Shaping an antibody Fv against a bacterial DNA ligase

A glutamate near the end of a helix lies at the centre of this site on a bacterial ATP-dependent DNA ligase, within reach of both antibody chains, VH and VL. All structures here are modelled, so every effect on binding is a prediction, not a measurement.

Target sequence: MKFKCENQQEFVIGGYTNPQGERKGFGALLIGFYDQEGLQYAGKVGTGFTDSMLQKIKTDMTEVAQENCPFQHPGSLPSKEVHWLQPKMVCEVAFTEWTKTNKLRHPRFLGLRKDKPAKKVVKEM

Starting design: VH: EVQLQQPGPVLVKPGASVRMSCKASGYTFDLHNMNWVKQSHGKSLEWIGIIFLLGLQPKYNQKFKGKATLTVDTSSSTAYMELNSLTSEDSAVYYCTRREIKVDKPEAYDYWGQGTSVTVSS VL: DVVLTQTPLSLPVNIGDQASISCKSTKSVLQVLGFSLLDWYLQKPGQSPQLLIYLASNRASGVPDRFSGSGSGTDFTLKISRVEAEDLGVYYCFQVGDPNTFGSGTKLEIK

A model of the two together, with the target as the first chain:
Amino acid sequence: MKFKCENQQEFVIGGYTNPQGERKGFGALLIGFYDQEGLQYAGKVGTGFTDSMLQKIKTDMTEVAQENCPFQHPGSLPSKEVHWLQPKMVCEVAFTEWTKTNKLRHPRFLGLRKDKPAKKVVKEM
Amino acid sequence: EVQLQQPGPVLVKPGASVRMSCKASGYTFDLHNMNWVKQSHGKSLEWIGIIFLLGLQPKYNQKFKGKATLTVDTSSSTAYMELNSLTSEDSAVYYCTRREIKVDKPEAYDYWGQGTSVTVSS
Amino acid sequence: DVVLTQTPLSLPVNIGDQASISCKSTKSVLQVLGFSLLDWYLQKPGQSPQLLIYLASNRASGVPDRFSGSGSGTDFTLKISRVEAEDLGVYYCFQVGDPNTFGSGTKLEIK
């Protein structure tokens, strides 16, 4: 993996998990992309954050919280200790590959994108 | 000391636009969001929207979509709200407010401008 | 959209009275980490609003302990154990949602 070509693209943030141990803000972001059916879950990203970013992102996420899961097929996703969001936040994520079930391998957060409309975030290859 | 400075009263004609400022001091502007609130004379408060400094488009109350536009200028630590196509129903006091609730502490921070009175008169 | 209805709309009191203000929501107020995202504000005459209670029951900095908040789901209450002259004004509940919403307001005034 140290010599791999990384993929990267934007993803929509649809939820987050509680932090564990001494971690601040949140544990992981639940991220996805749009297709013809709606927002599809692509996995969790829990690395690539500074402590200050964890707290700042958490503050913004509280402002767009919602009760309902924004992802298609919510029955297959964990609901315990997950907080759902209006699907408005977009982030850039690096990852090694897509799995056969359209999940990310080894995802790492790169930053937020405020200039990209969430509805234009699709799987790029 | 945190301060949110808003301009004094403004008189405008129907059909015009107005852009009002909210100049922040006493904190790191680019780390905190800004809300806008309307209060018509003798009436309740109405939340207009919030502009985010990190990673989100502004979030608006549906009633104000198309009416209000929220922007920021981080170099001058100033938030702006523009109201277009003014009518007498837009006559109100408009507040900017920095509201921050840290749910996991918990803690709260609450700062308001003095308000800008807008009067729309023919 | 969520509607927050406060009762009463006007609450005349004498100094030293207990006061109680209700805020009812048409939809369950959102919770995060077990806290309801519902706040209380006071607007004193001629002033900007100020936060009194956040997350249903937590007093903001500098708020006297005669103010208390309680409730969950759709029903929330603000109580003042002994009203003082500085408590007069209009009280608003506020919830975070899509959109954020203020309540209808309750004016606390002297009899």

Numbering runs sequentially along each chain and follows no antibody scheme. That glutamate, target Glu63, starts with a salt bridge to VH Arg99 and a backbone hydrogen bond to VH Lys59, while VH Ile50, VH Phe52 and VL Val96 pack around it.

1. What does VH Asn33Asp do in CDR-H1? Predicted affinity decreases sharply. The asparagine hydrogen-bonds to target Asp60, whereas the mutant cannot be placed reliably on the target. Repulsion between neighbouring carboxylates is the likely cause, and the starting sequence remains the working design.

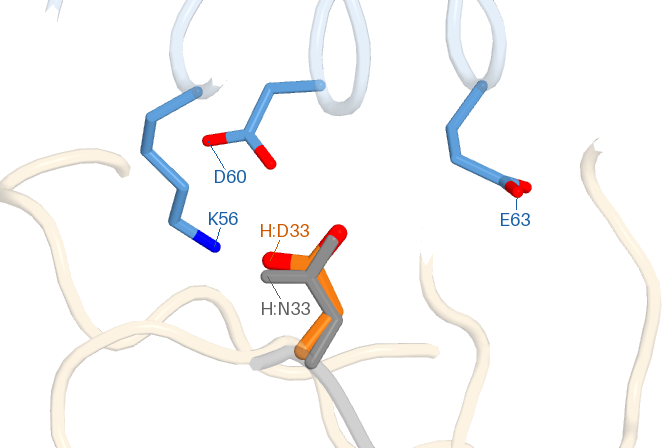
VH Asn33Asp, laid onto the earlier pose, with the old side chain gray, the new one orange and target Lys56, Asp60 and Glu63 blue. Dashes in these pictures mark polar contacts in a single prediction; only those that persist from model to model count as bonds in the text.

2. How does VH Glu100Gln fare in CDR-H3? It comes out behind in the prediction. The glutamate rests against target Thr59, but its neutral counterpart yields no dependable binding position. Their shapes are similar, which suggests that the charge matters, perhaps because target lysines lie nearby.

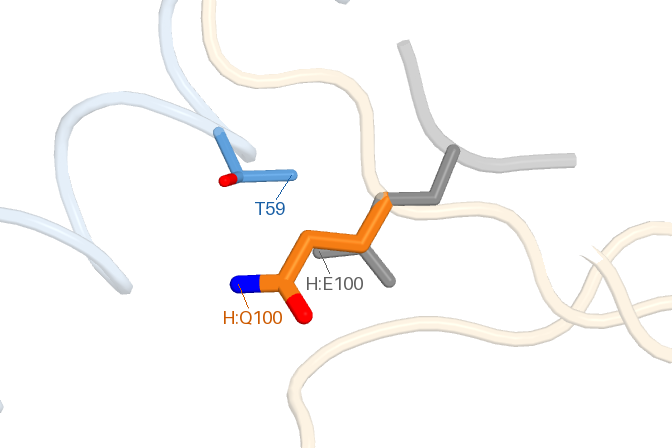
VH Glu100Gln beside target Thr59.

3. What happens with VH Leu31Gln/Leu54Arg together with VL Leu37Thr? The modelled interface deteriorates badly. Beforehand, VH Leu31 makes a backbone hydrogen bond with target Lys56, VH Leu54 lies against Lys56 and Leu112, and VL Leu37 meets target Thr62. Afterwards, the placement is uncertain. Polar side chains may suit these packing positions poorly, but no single replacement can be blamed.

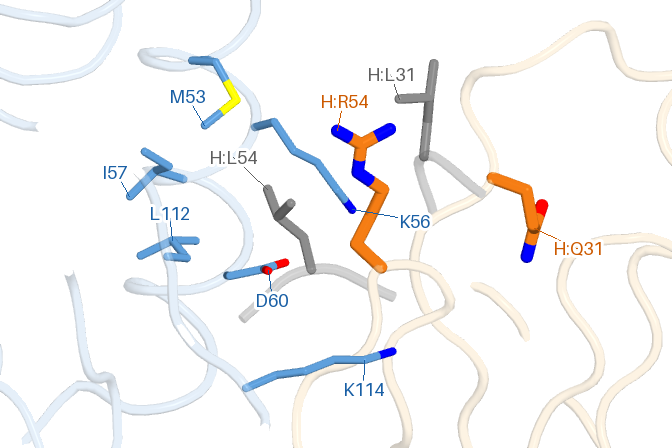
VH Leu31Gln/Leu54Arg, laid onto the earlier pose, near target Met53, Lys56, Asp60 and Leu112.

4. What follows from VL Leu33Gln in CDR-L1? Predicted affinity increases, and the mutant becomes the working design. Leucine only grazes target Asn18, Lys58 and His83, while glutamine hydrogen-bonds to Lys58, so an amide seems better suited to this polar patch. Elsewhere, VH Asp104 gains a salt bridge to the same lysine, and VH Leu31 loses its backbone hydrogen bond.

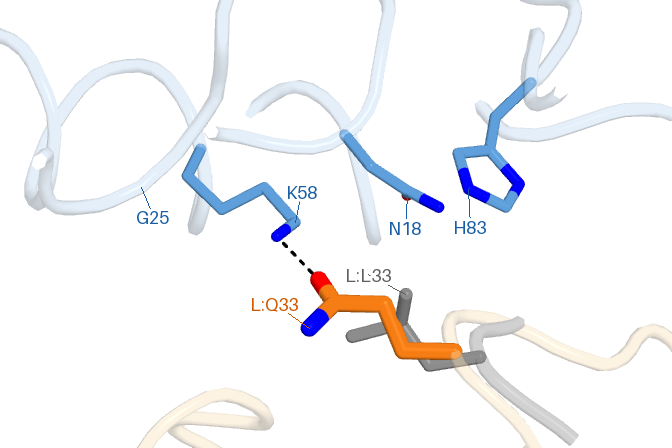
VL Leu33Gln among target Asn18, Gly25, Lys58 and His83.

5. Where does VL Asp98Gly, in CDR-L3, leave the design? Far behind in the prediction. The aspartate packs against target Gln86, and with glycine no convincing complex emerges. Lost packing, lost charge or a looser loop could each contribute.

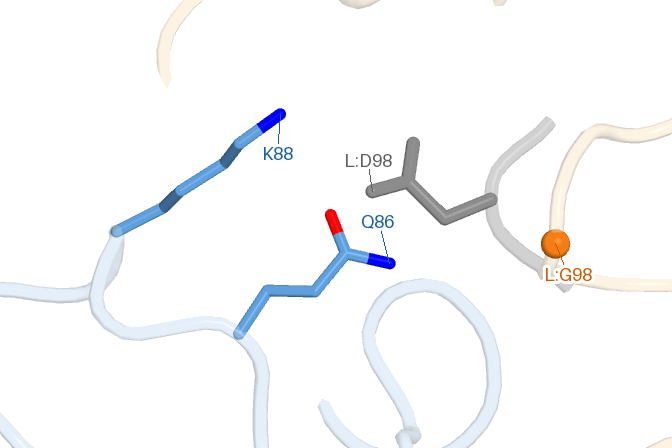
VL Asp98Gly with target Gln86 and Lys88.

6. What is the effect of VH Lys102Leu in CDR-H3? The modelled interface improves, and the replacement is kept. Lysine brushes target Thr59, and leucine touches Gln55 and Thr59 just as lightly. The gains appear elsewhere: VH Phe52 makes a backbone hydrogen bond with target Lys114, VH Leu56 meets target Asp60, and VL Asn100 hydrogen-bonds to target Glu63. Removing a positive charge near the helix's lysines may let the antibody settle differently.

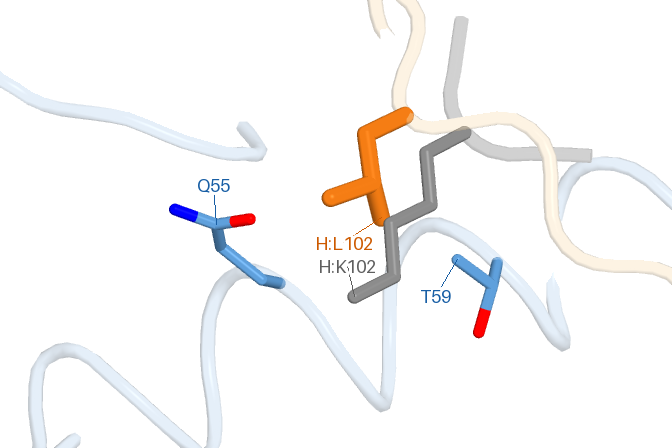
VH Lys102Leu beside target Gln55 and Thr59.

7. How does CDR-H2 respond to VH Pro58Leu? The mutant comes out ahead in the prediction and is carried forward. Proline has no lasting target contact, and leucine only skims target Lys88, so the benefit may come from freeing the backbone. VH Phe52, Leu54 and Leu56 gain packing against target Val64, Met53 and Lys114, respectively. In exchange, the hydrogen bonds of VH Asn33 and Phe52 disappear, as does the packing of VH Ile50 against target Glu63.

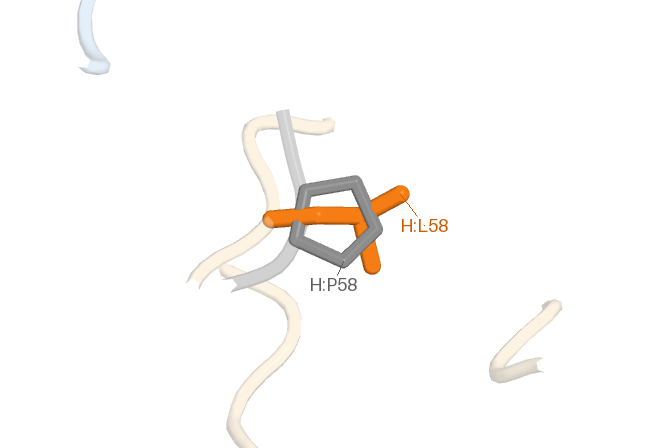
VH Pro58Leu, with the old binder laid onto the new pose and no target residue close enough to draw.

8. What does VL Leu30Phe bring to CDR-L1? A decrease in predicted affinity, so leucine stays. Both side chains lie along target Ala65, Gln66 and Glu67. The contacts do not explain the difference, though a rigid ring may fit this loop less comfortably.

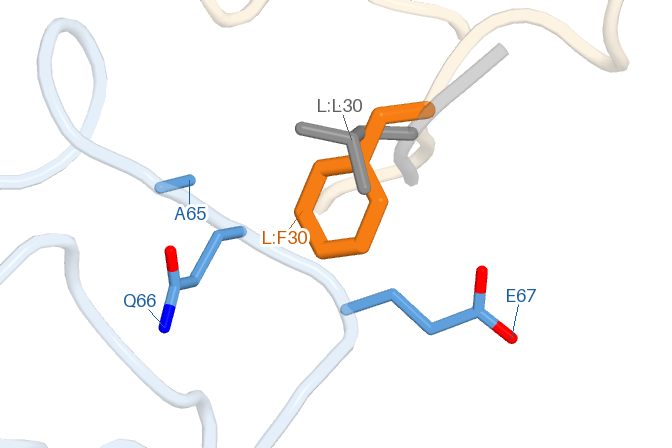
VL Leu30Phe along target Ala65, Gln66 and Glu67.

9. What comes of VH Asp30Thr/Phe52Leu/Gln57Thr, spanning CDR-H1 and CDR-H2? The modelled interface improves, and all three enter the working design. VH position 30 has no steady target contact either way. VH Leu52 keeps the ring's contacts with target Asp60 and Glu63 but gives up Val64, while VH Thr57 adds target Lys88 to glutamine's contact with Met89. VH Ile50 also returns to target Glu63, and VH Lys59 reaches Lys88. Smaller side chains may seat the loop more snugly, although the credit cannot be divided.

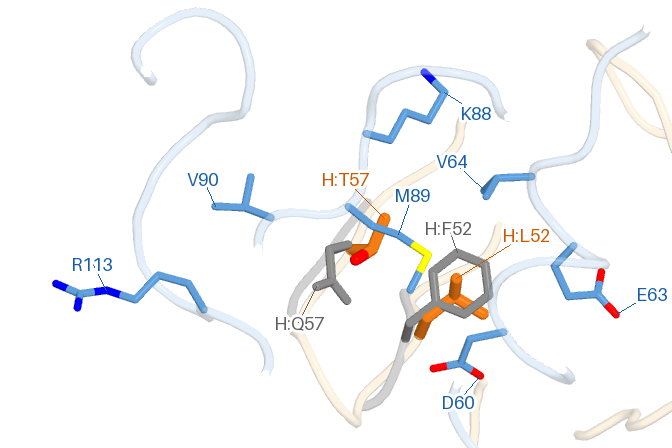
VH Phe52Leu/Gln57Thr near target Asp60, Glu63, Val64, Lys88 and Met89.

10. How does VH Ile50His compare in CDR-H2? Predicted affinity is about the same, and isoleucine stays. Either residue packs against target Glu63, so histidine appears to fill the same role. A new contact between VH Leu54 and target Ile57 brings no clear net benefit.

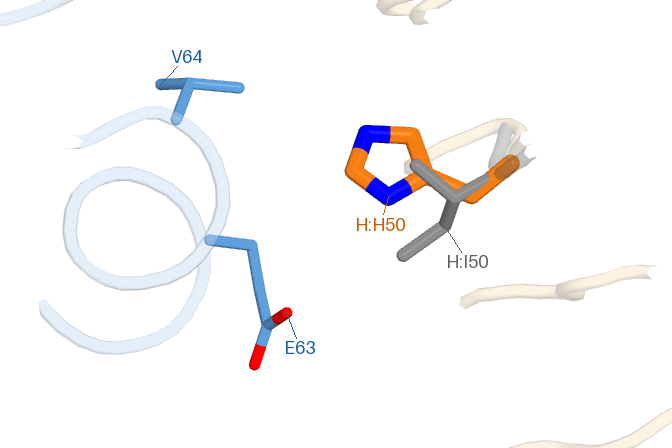
VH Ile50His beside target Glu63 and Val64.

11. What happens when VH Asp104Glu lengthens an acidic side chain in CDR-H3? The mutant draws level in the prediction and is not adopted. Aspartate hydrogen-bonds to the backbone of target Gly25 and forms a salt bridge with Lys58, whereas glutamate simply rests against Gly25. Those polar bonds may be worth less than they look.

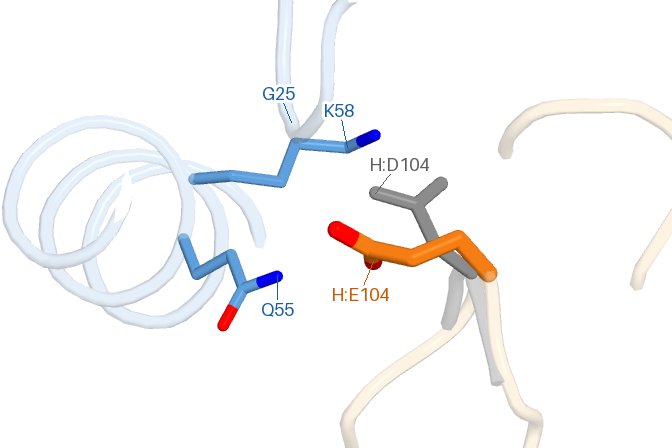
VH Asp104Glu with target Gly25, Gln55 and Lys58.

12. What does VH Leu58Glu do in CDR-H2? Predicted affinity hardly moves, and leucine is retained. Both residues make only glancing contact with target Lys88. That such different side chains serve equally fits the idea that the earlier gain comes from removing proline.

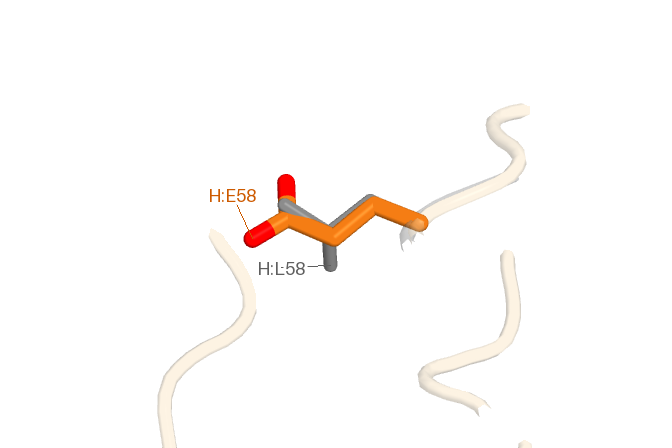
VH Leu58Glu, with no target residue near enough to draw.

13. How does VH Asp104Asn fare? The modelled interface is about as good as before, and the working design stands. The neutral amide gives up aspartate's bonds to target Gly25 and Lys58 and merely brushes Gln55. Negative charge seems dispensable here.

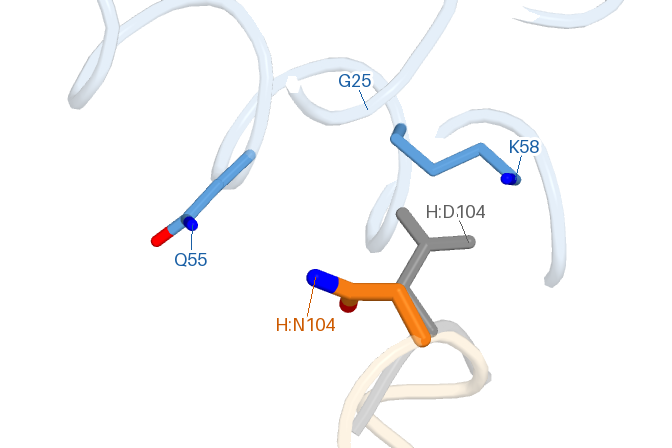
VH Asp104Asn with target Gly25, Gln55 and Lys58.

14. What results from VH Ile50Lys? Predicted affinity decreases, and the replacement is dropped. Isoleucine's packing against target Glu63 becomes a salt bridge. Because VH Arg99 already pairs with that glutamate, another positive charge may cost more in crowding and lost hydration than it returns.

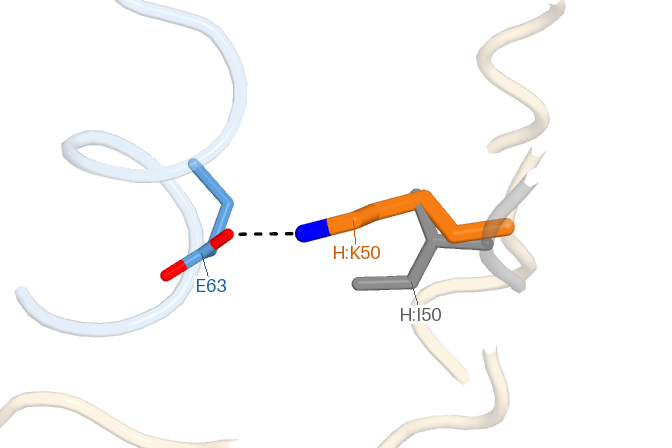
VH Ile50Lys beside target Glu63.

15. What is the effect of VH Leu54Gly in CDR-H2? The modelled interface deteriorates, so leucine remains. It nestles against target Met53, Lys56 and Leu112, whereas glycine scarcely reaches Asp60, Leu112 and Lys114. VH Leu31 also trades its packing against target Lys56 for a backbone hydrogen bond. Uncovering a hydrophobic patch probably accounts for the loss.

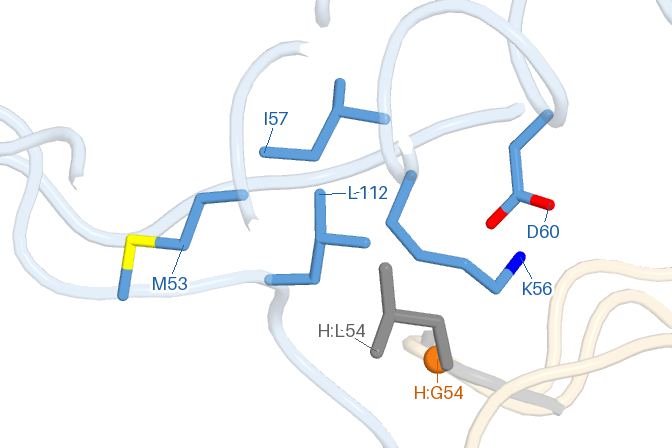
VH Leu54Gly among target Met53, Lys56, Ile57, Asp60 and Leu112.

16. Where does VH Asp104Gly leave the design? Roughly level in the prediction, and aspartate is kept. The bonds to target Gly25 and Lys58 vanish, and glycine makes no lasting contact in their place. Competition from water may leave those bonds with little net value.

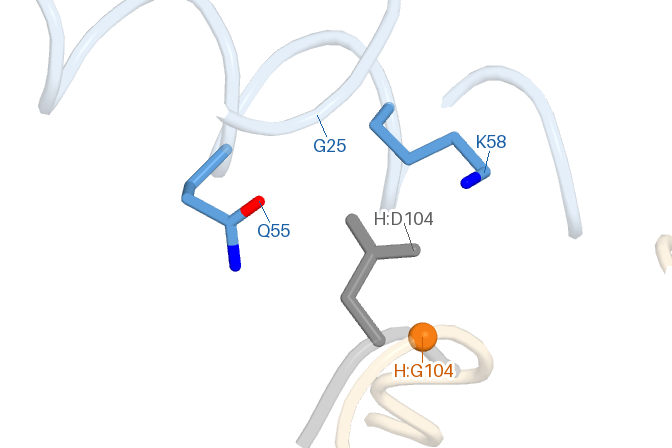
VH Asp104Gly with target Gly25, Gln55 and Lys58.

The best design overall is mutant 9, which carries VH Asp30Thr/Phe52Leu/Gln57Thr/Pro58Leu/Lys102Leu and VL Leu33Gln. It comes out far ahead of the start in the prediction, with a confidently modelled interface.

Final design: VH: EVQLQQPGPVLVKPGASVRMSCKASGYTFTLHNMNWVKQSHGKSLEWIGIILLLGLTLKYNQKFKGKATLTVDTSSSTAYMELNSLTSEDSAVYYCTRREILVDKPEAYDYWGQGTSVTVSS VL: DVVLTQTPLSLPVNIGDQASISCKSTKSVLQVQGFSLLDWYLQKPGQSPQLLIYLASNRASGVPDRFSGSGSGTDFTLKISRVEAEDLGVYYCFQVGDPNTFGSGTKLEIK

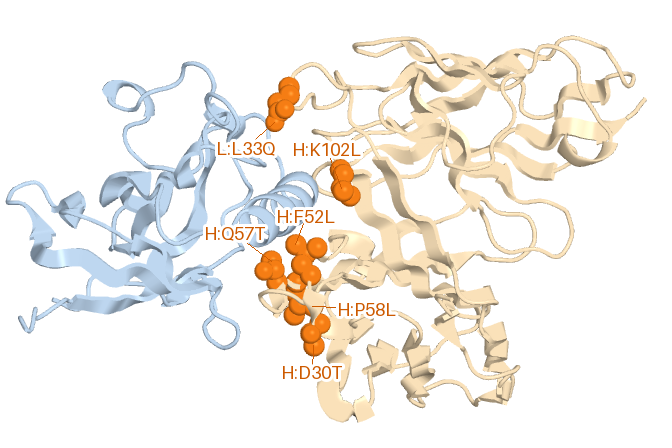
The whole final complex, with the target pale blue, the binder pale orange and the side chains that differ from the start as orange spheres.

Against this target, the predictions favor surrounding Glu63 with the salt bridge from VH Arg99, the hydrogen bond from VH Lys59, and uncharged packing from VH Ile50 (or histidine), VH Leu52 and VL Val96. On the flanks, they favor leucine at VH 54 against target Met53 and Leu112, leucine at VL 30 along target Ala65 to Glu67, and glutamine at VL 33 facing target Lys58. They also prefer keeping the acids at VH 100 and VL 98, leucine over lysine at VH 102, and leucine or glutamate over proline at VH 58. VH Thr30, Leu52 and Thr57 are supported only as a set, while VH 104 tolerates every replacement tried.

The models argue against an acid at VH 33 facing target Asp60, lysine at VH 50, phenylalanine at VL 30, glycine at VH 54 or VL 98, and making VH 31, VH 54 and VL 37 polar together.